User: A lone phenylalanine stands among the acidic residues at the tail of my target, the thiosulfate sulfurtransferase GlpE.

Target sequence: MSNWTHITADELLPNITEWNIVDIRDGNAFSQGHIPGAFHLTNDNVYDYIHKHDFTTPLVVVCYVGNSSRGAAEVLSNSGFENVYSLDGGMSFWRSAHPNIIEFQDD

Starting nanobody: DVQLVESGGGVVQPGGSLRLSCVASGYTVSDLQHGWYRQAPGKEREKVAHIYAGNIKRYADSAKGRFTISRDESKNTVYLQMNSLRPEDTAAYYCRAQNSITGESYWGQGTLVTVSS

This is the structural model for those sequences.
């Protein structure tokens, strides 16, 4: 049973300070630019993430182009998160739509 | 020749307020994103607040509810309003400008904030 939905970059933008965002791309891609406040979700930290976060806060899953985030969104929805989204177009489209709203890991 | 000059630091009692200013030259503040960082003696530098395009703002947990970052394009200046100051806020405060495409950063020289009785 799938409880996740799609979200666009423009729909996400007004919520990026209030919603939780996870980025499932590799570490180099994450460090070279991600959505402000995104958490780099990996196989090594996913269980800790699930157990430390409020399931009622909306959660957006981000990948490269919006494909693999759908599978991750389904897994997270089945883990208890109540409002899970997959970002359409992934980070690729986010950079095109909001090129000036990018955080870098090397801080 | 991007330059950032901080000012507004000083000595203030606990519970007091200060407004830090970061005057930018060589670019328009709307073209880069900005952050405020601080470094206390013997500690690593930490991000305090950051402002992105579209007036999107993020804060460290230690600053939430007390500090506000803002930008005034007419004065080409970025501000940090610090309220309810505590002794642990004592640090050198640095302004950072960052290119959102390349990640390249520019730093100011810092301004000292001391919170003590």
């Amino acid at each position: 049973m799938s409880n996740w939905t799609h979200i666009t970059a423009d729909e996400l933008l007004p919520n990026i300070t209030e919603w939780n965002i996870v980025d499932i791309r590799d570490g180099n891609a994450f460090s070279q630019g991600h959505i402000p406040g995104a958490f780099h979700l990996t196989n090594d930290n996913v269980y800790d993430y699930i157990h430390k976060h409020d399931f009622t806060t909306p959660l957006v899953v981000v990948c490269y182009v919006g494909n693999s985030s759908r599978g991750a969104a389904e897994v997270l929805s089945n883990s208890g998160f109540e409002n899970v989204y997959s970002l359409d177009g992934g980070m690729s489209f986010w950079r095109s739509a909001h090129p000036n709203i990018i955080e870098f890991q090397d801080d | 020749d991007v330059q950032l000059v901080e000012s507004g630091g000083g000595v203030v009692q606990p519970g007091g307020s200060l407004r830090l200013s970061c005057v930018a030259s060589g670019y328009t503040v709307s073209d880069l994103q900005h952050g405020w960082y601080r470094q206390a003696p013997g500690k690593e530098r930490e991000k305090v607040a950051h402002i992105y395009a579209g007036n999107i703002k993020r804060y460290a947990d230690s600053a939430k509810g007390r500090f506000t970052i803002s930008r005034d394009e007419s004065k080409n200046t970025v501000y940090l309003q610090m309220n309810s100051l505590r002794p642990e806020d004592t640090a050198a405060y640095y302004c950072r400008a960052q290119n959102s495409i390349t990640g390249e950063s520019y730093w100011g020289q810092g301004t000292l904030v001391t919170v003590s009785s």

How do they meet?

Advisor: The nanobody's CDR loops engage that tail and a patch around target Pro36. All structures and outcomes here are computed, not measured, and may be mistaken. Numbering is sequential along each chain, without an antibody scheme.

User: Binder Tyr52 lies against target Pro36 and Ile101 through Glu103, hydrogen-bonding to Glu103, while Lys57 grazes target Thr17. How does Y52F+K57T fare?

Advisor: It is predicted to fare worse than the start, with no reliable pose. Losing the hydroxyl's bond might matter, but either mutation could be responsible.

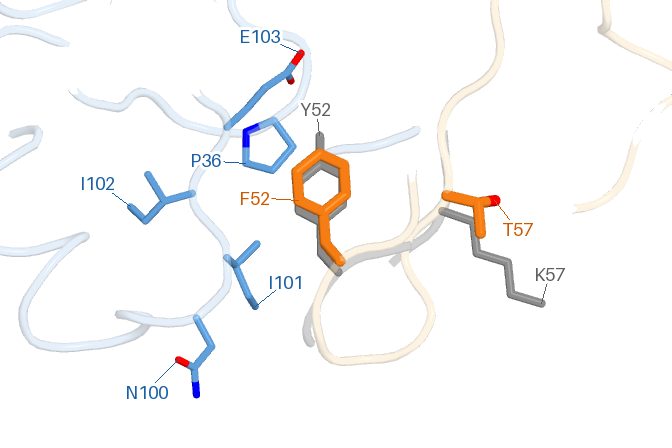
Y52F+K57T near target Pro36 and Glu103, with old side chains gray, new ones orange and target residues blue. In every panel, a dashed line is a polar contact in that particular model; the text follows the consensus of the predictions, so the two can differ.

User: Binder Ile56 touches target Leu13 and Ile16, and Ser100 hydrogen-bonds to target Asn100 and the Pro99 backbone. Should I56Y+S100W be avoided?

Advisor: Yes, predicted binding drops sharply. No dependable pose emerges; the large rings may crowd places that suit smaller side chains.

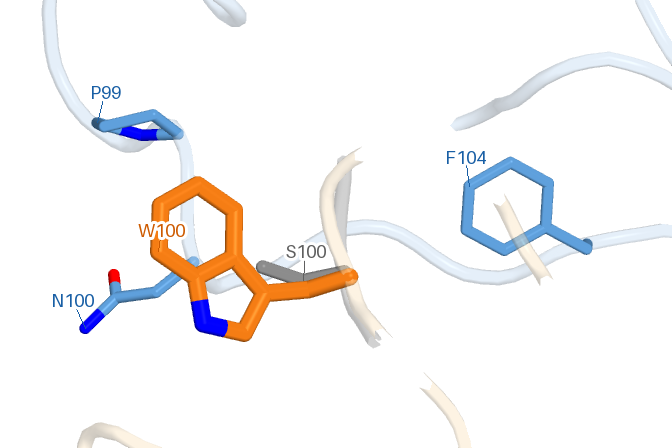
S100W beside target Pro99, Asn100 and Phe104.

User: Binder Ala53 rests on target Asn100, and Arg58 on target Pro36 and Gly37. Is A53S+R58L worth keeping?

Advisor: Not especially; computed binding barely changes, so the start remains the working design. Ser53 still meets target Asn100, and Leu58 touches target Thr17 and Pro36, suggesting that position 58 needs no charge.

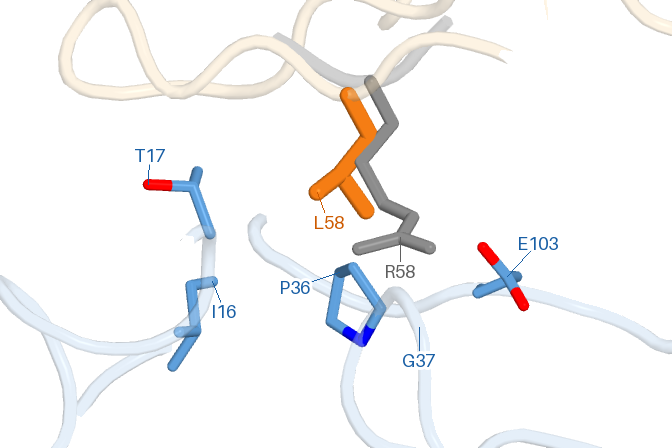
R58L with target Thr17, Pro36 and Gly37.

User: Characterise A53W+I101M, which replaces that same alanine and binder Ile101, a glancing neighbour of target Phe104.

Advisor: Modelled binding is severely impaired, and the placement is uncertain. Tryptophan may be too big to sit against target Asn100.

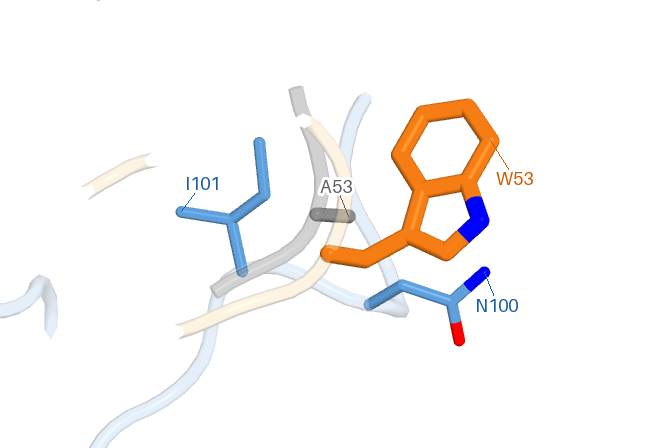
A53W beside target Asn100 and Ile101.

User: Binder Gln33 hydrogen-bonds to the target's Ile102 backbone, and Arg96 forms a salt bridge with target Asp107. How does Q33V+R96N affect recognition?

Advisor: Predicted recognition suffers greatly, leaving no trustworthy pose. Valine's side chain cannot hydrogen-bond and asparagine is uncharged, so both links probably fail.

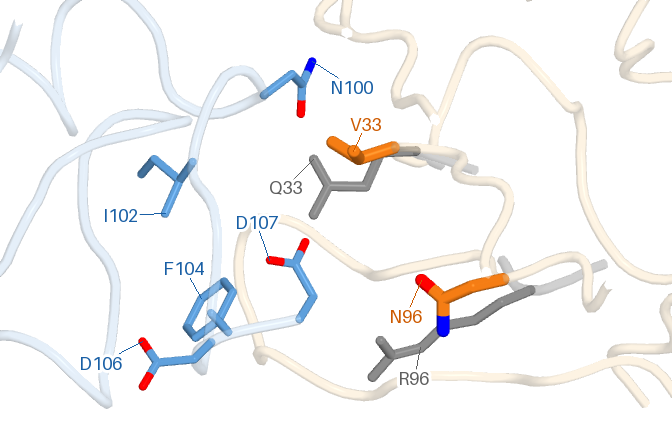
Q33V+R96N near target Ile102 and Asp107.

User: How does Q33H+R58Y fare, changing that glutamine and the arginine on target Pro36 and Gly37?

Advisor: Far worse than the working design, by prediction. With no settled pose, I can only infer that the rings fit less well than the flexible originals.

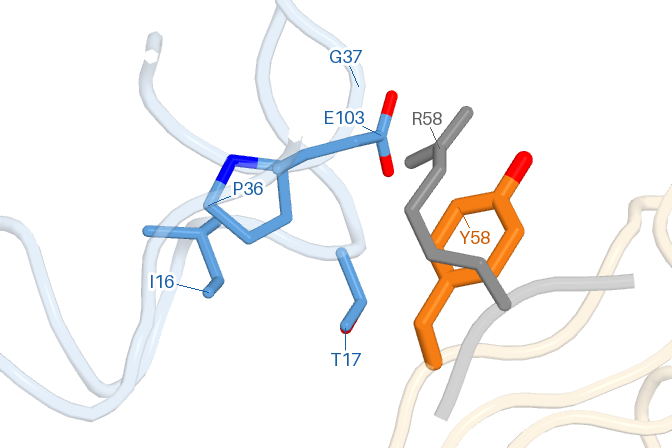
R58Y with target Thr17, Pro36 and Gly37.

User: R58K+G103V alters the same arginine and binder Gly103, which skims target Phe104. Should I avoid it?

Advisor: Yes, expected binding drops, and the docking is unclear. Since position 58 tolerates leucine in another candidate, valine straining CDR3 is a plausible but unproven cause.

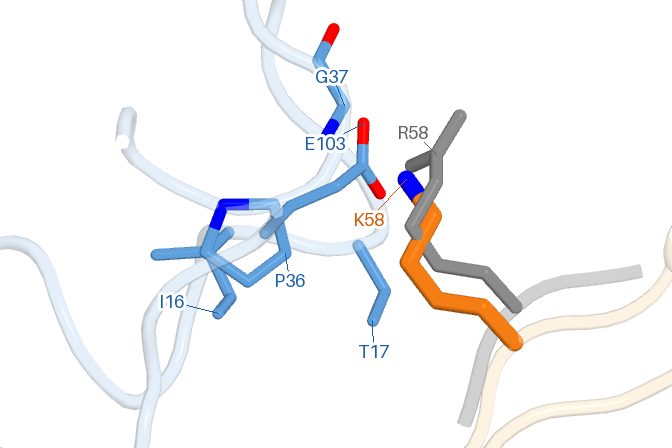
R58K near target Pro36 and Gly37.

User: Would Q33F+A53P be worth adopting, where the binder meets the target's Ile102 backbone and Asn100?

Advisor: No, computed binding declines steeply, without a credible pose. Phenylalanine cannot supply glutamine's hydrogen bond, and proline may distort CDR2.

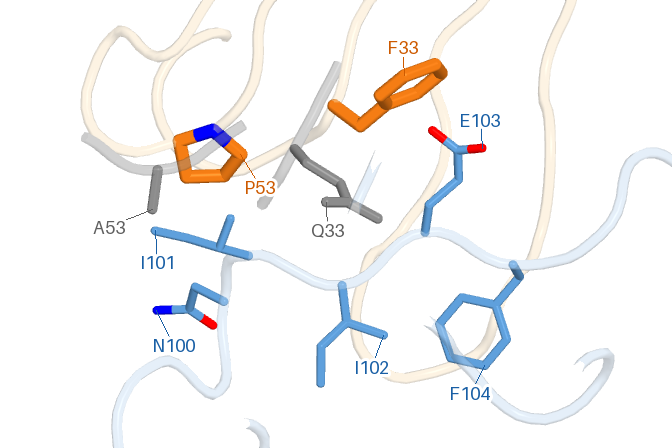
Q33F+A53P along target Asn100 through Phe104.

User: Characterise Y52F+Q98R. Binder Tyr52 bonds to target Glu103, and Gln98 just brushes target Phe104.

Advisor: Predicted binding is greatly improved, and this becomes the working design. Phe52 keeps the ring contacts without the hydrogen bond, while Arg98 lies on target Phe104 and forms salt bridges with Asp106 and Asp107. Binder Tyr37 and His50 also reach target Asp107, and Gln33 bonds to the target's Asn100 backbone, though binder Ser100 loses its packing there. Matching the tail's negative charge probably helps, although neither mutation is tested alone.

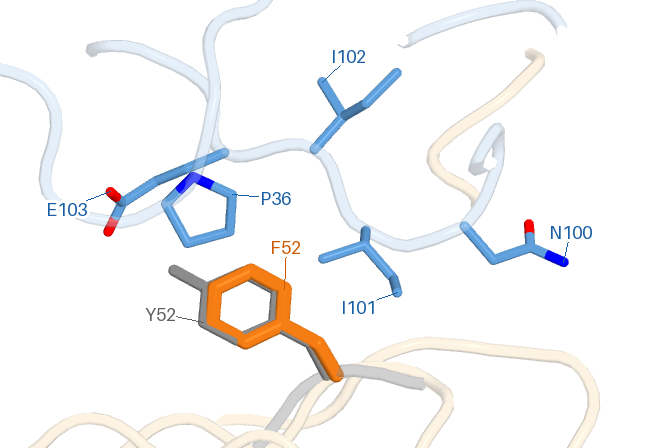
Y52F against target Pro36 and Ile101 through Glu103.

User: Binder Arg96 and Arg98 now both engage the target's terminal aspartates. What does R96P+R98T do to recognition?

Advisor: Modelled recognition suffers badly. No convincing pose remains, probably because both positive charges vanish; proline may also bend the backbone.

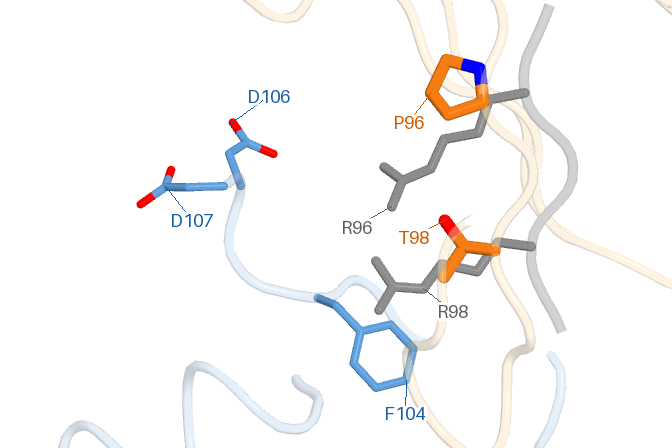
R96P+R98T near target Phe104, Asp106 and Asp107.

User: Binder Gly54 has no lasting contact, and Arg58 still rests on target Pro36 and Gly37. How does G54L+R58L compare?

Advisor: It is predicted to fare better, and both mutations join the working design. Leu54 reaches target Ile101, while Leu58 retains target Pro36. The added hydrophobic contact may explain the gain, given that R58L is neutral alongside A53S.

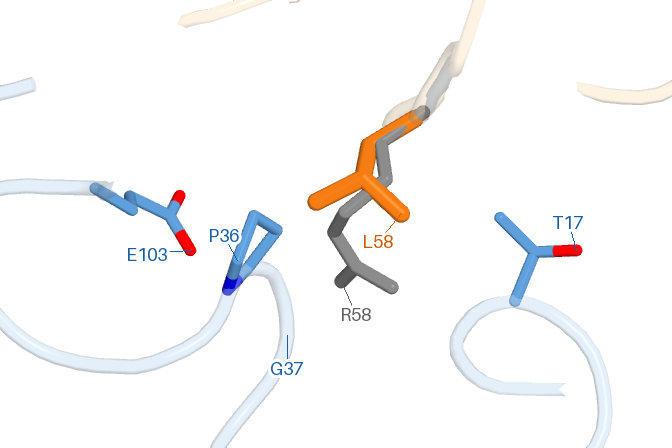
R58L beside target Pro36 and Gly37.

User: Should I avoid R96Y+R98V, which replaces the arginines paired with target Asp106 and Asp107?

Advisor: Yes, expected binding falls heavily, with no clear placement. Neither replacement offers the aspartates a countercharge, which is the likely problem.

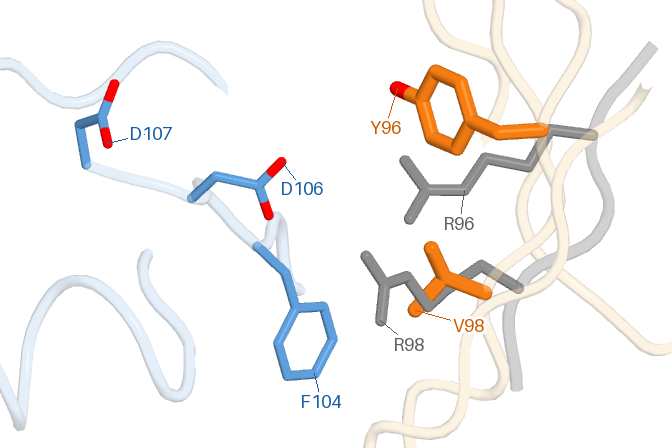
R96Y+R98V with target Phe104, Asp106 and Asp107.

User: Binder Phe52 sits against target Pro36 and Ile101 through Glu103; Ser100 bonds to target Pro99 and Asn100 and touches Phe104. Is F52Y+S100A worth keeping?

Advisor: Not especially; predicted binding hardly moves, and the working design stays. Tyr52 regains its bond to target Glu103, Ala100 touches target Ile102, and binder Ile56 picks up target Leu13. These gains may offset serine's lost bonds.

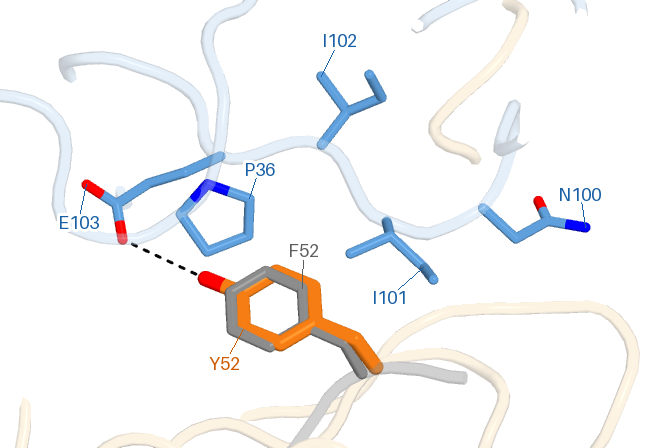
F52Y near target Pro36 and Glu103.

User: Characterise L54W+R98Y. Binder Leu54 contacts target Ile101, and Arg98 meets target Phe104 and both terminal aspartates.

Advisor: Computed binding is strongly impaired, and the pose is unresolved. Tyrosine cannot keep the salt bridges, and tryptophan may overfill leucine's space.

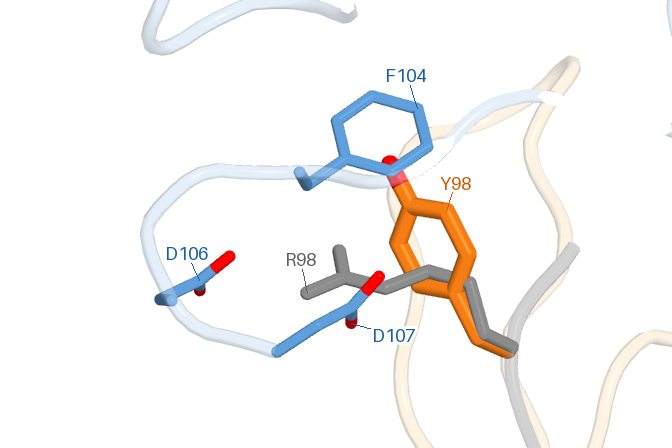
R98Y laid onto the working design's pose, near target Phe104, Asp106 and Asp107.

User: How does F52M+S100T affect recognition, replacing the ring beside target Pro36 and the serine bonded to target Pro99 and Asn100?

Advisor: Predicted recognition suffers greatly. Thr100 preserves serine's contacts, but Met52 keeps only target Pro36, and binder Ala53 loses a backbone hydrogen bond with target Asn100. That suggests the flat ring helps seat CDR2.

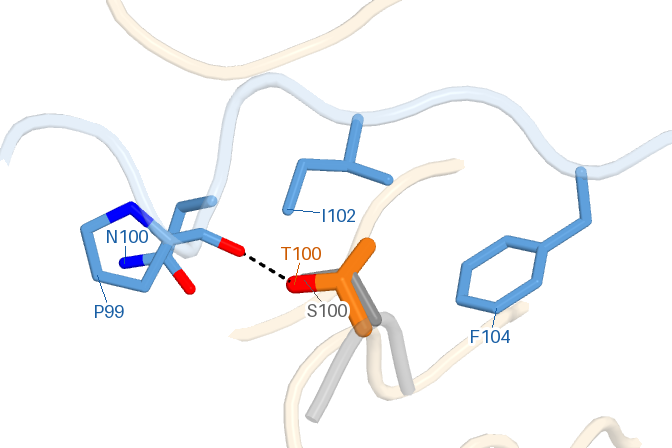
S100T with target Pro99, Asn100 and Phe104.

User: Binder Ala53 has that backbone bond and touches target Asn100 and Ile101, while Ser100 bonds to target Pro99 and Asn100. How does A53M+S100K fare?

Advisor: Far worse in the prediction, with no reliable arrangement. Long side chains may not fit so near the target's backbone.

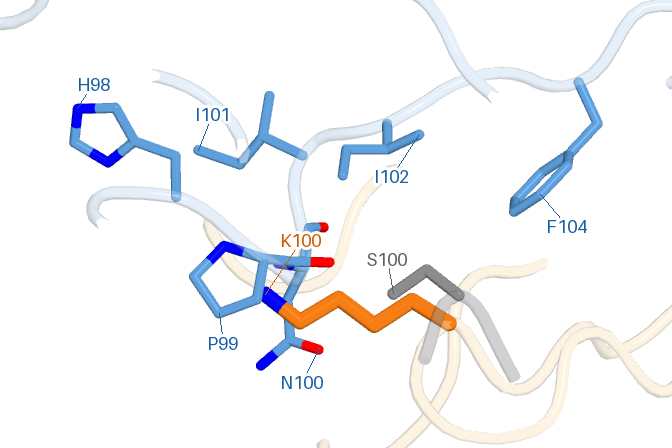
S100K laid onto the working design's pose, near target Pro99 and Asn100.

User: Binder Gln33 bonds to the target's backbone at Asn100 and Ile102, and His50 touches target Asp107. Should Q33Y+H50K be avoided?

Advisor: No, it greatly boosts predicted binding, and both mutations are kept. Tyr33 lies against target Glu103 and bonds to the Phe104 backbone, while Lys50 forms salt bridges with target Glu103 and Asp106. Binder Tyr37 shifts from target Asp107 to Asp106, Leu58 adds target Gly37, and binder Lys47 releases target Glu103 and Asp107. The added charge and hydroxyl plausibly suit the tail, though their contributions cannot be separated.

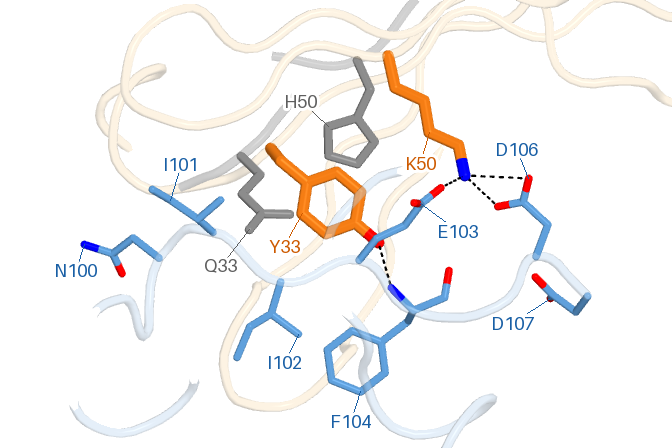
Q33Y+H50K near target Glu103, Phe104 and Asp106.

User: Which design is best overall?

Advisor: The one carrying Q33Y+H50K+Y52F+G54L+R58L+Q98R, which has a confidently modelled interface and is predicted to bind far better than the start.

Its sequence: DVQLVESGGGVVQPGGSLRLSCVASGYTVSDLYHGWYRQAPGKEREKVAKIFALNIKLYADSAKGRFTISRDESKNTVYLQMNSLRPEDTAAYYCRARNSITGESYWGQGTLVTVSS

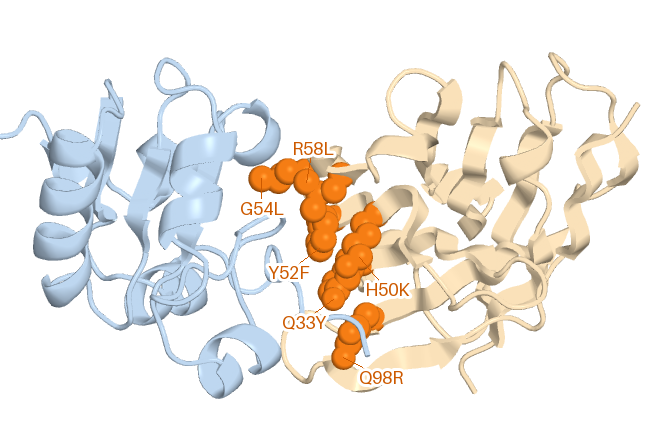
The whole final complex, with the target pale blue, the binder pale orange and side chains that differ from the start as orange spheres.

User: What does this target want from a binder?

Advisor: The predictions favor positive charge facing its acidic tail. Binder Lys50 and Arg96 between them pair with target Glu103, Asp106 and Asp107. Binder Arg98 ends up against target Phe104, bonded to the Gln105 backbone, and binder Tyr33 and Tyr37 add hydrogen bonds nearby.

They also favor a hydrophobic CDR2: an aromatic ring at 52 against target Pro36 and Glu103, and aliphatic side chains at 54, 56 and 58 covering target Leu13, Ile16, Pro36, Gly37 and Ile101. Binder positions 53 and 100, beside target Asn100, do best with small residues such as alanine or serine.

They disfavor bulk at those two positions, losing the ring at 52, and removing the CDR3 arginines. Because every candidate pairs two mutations, these preferences for individual positions remain inferences.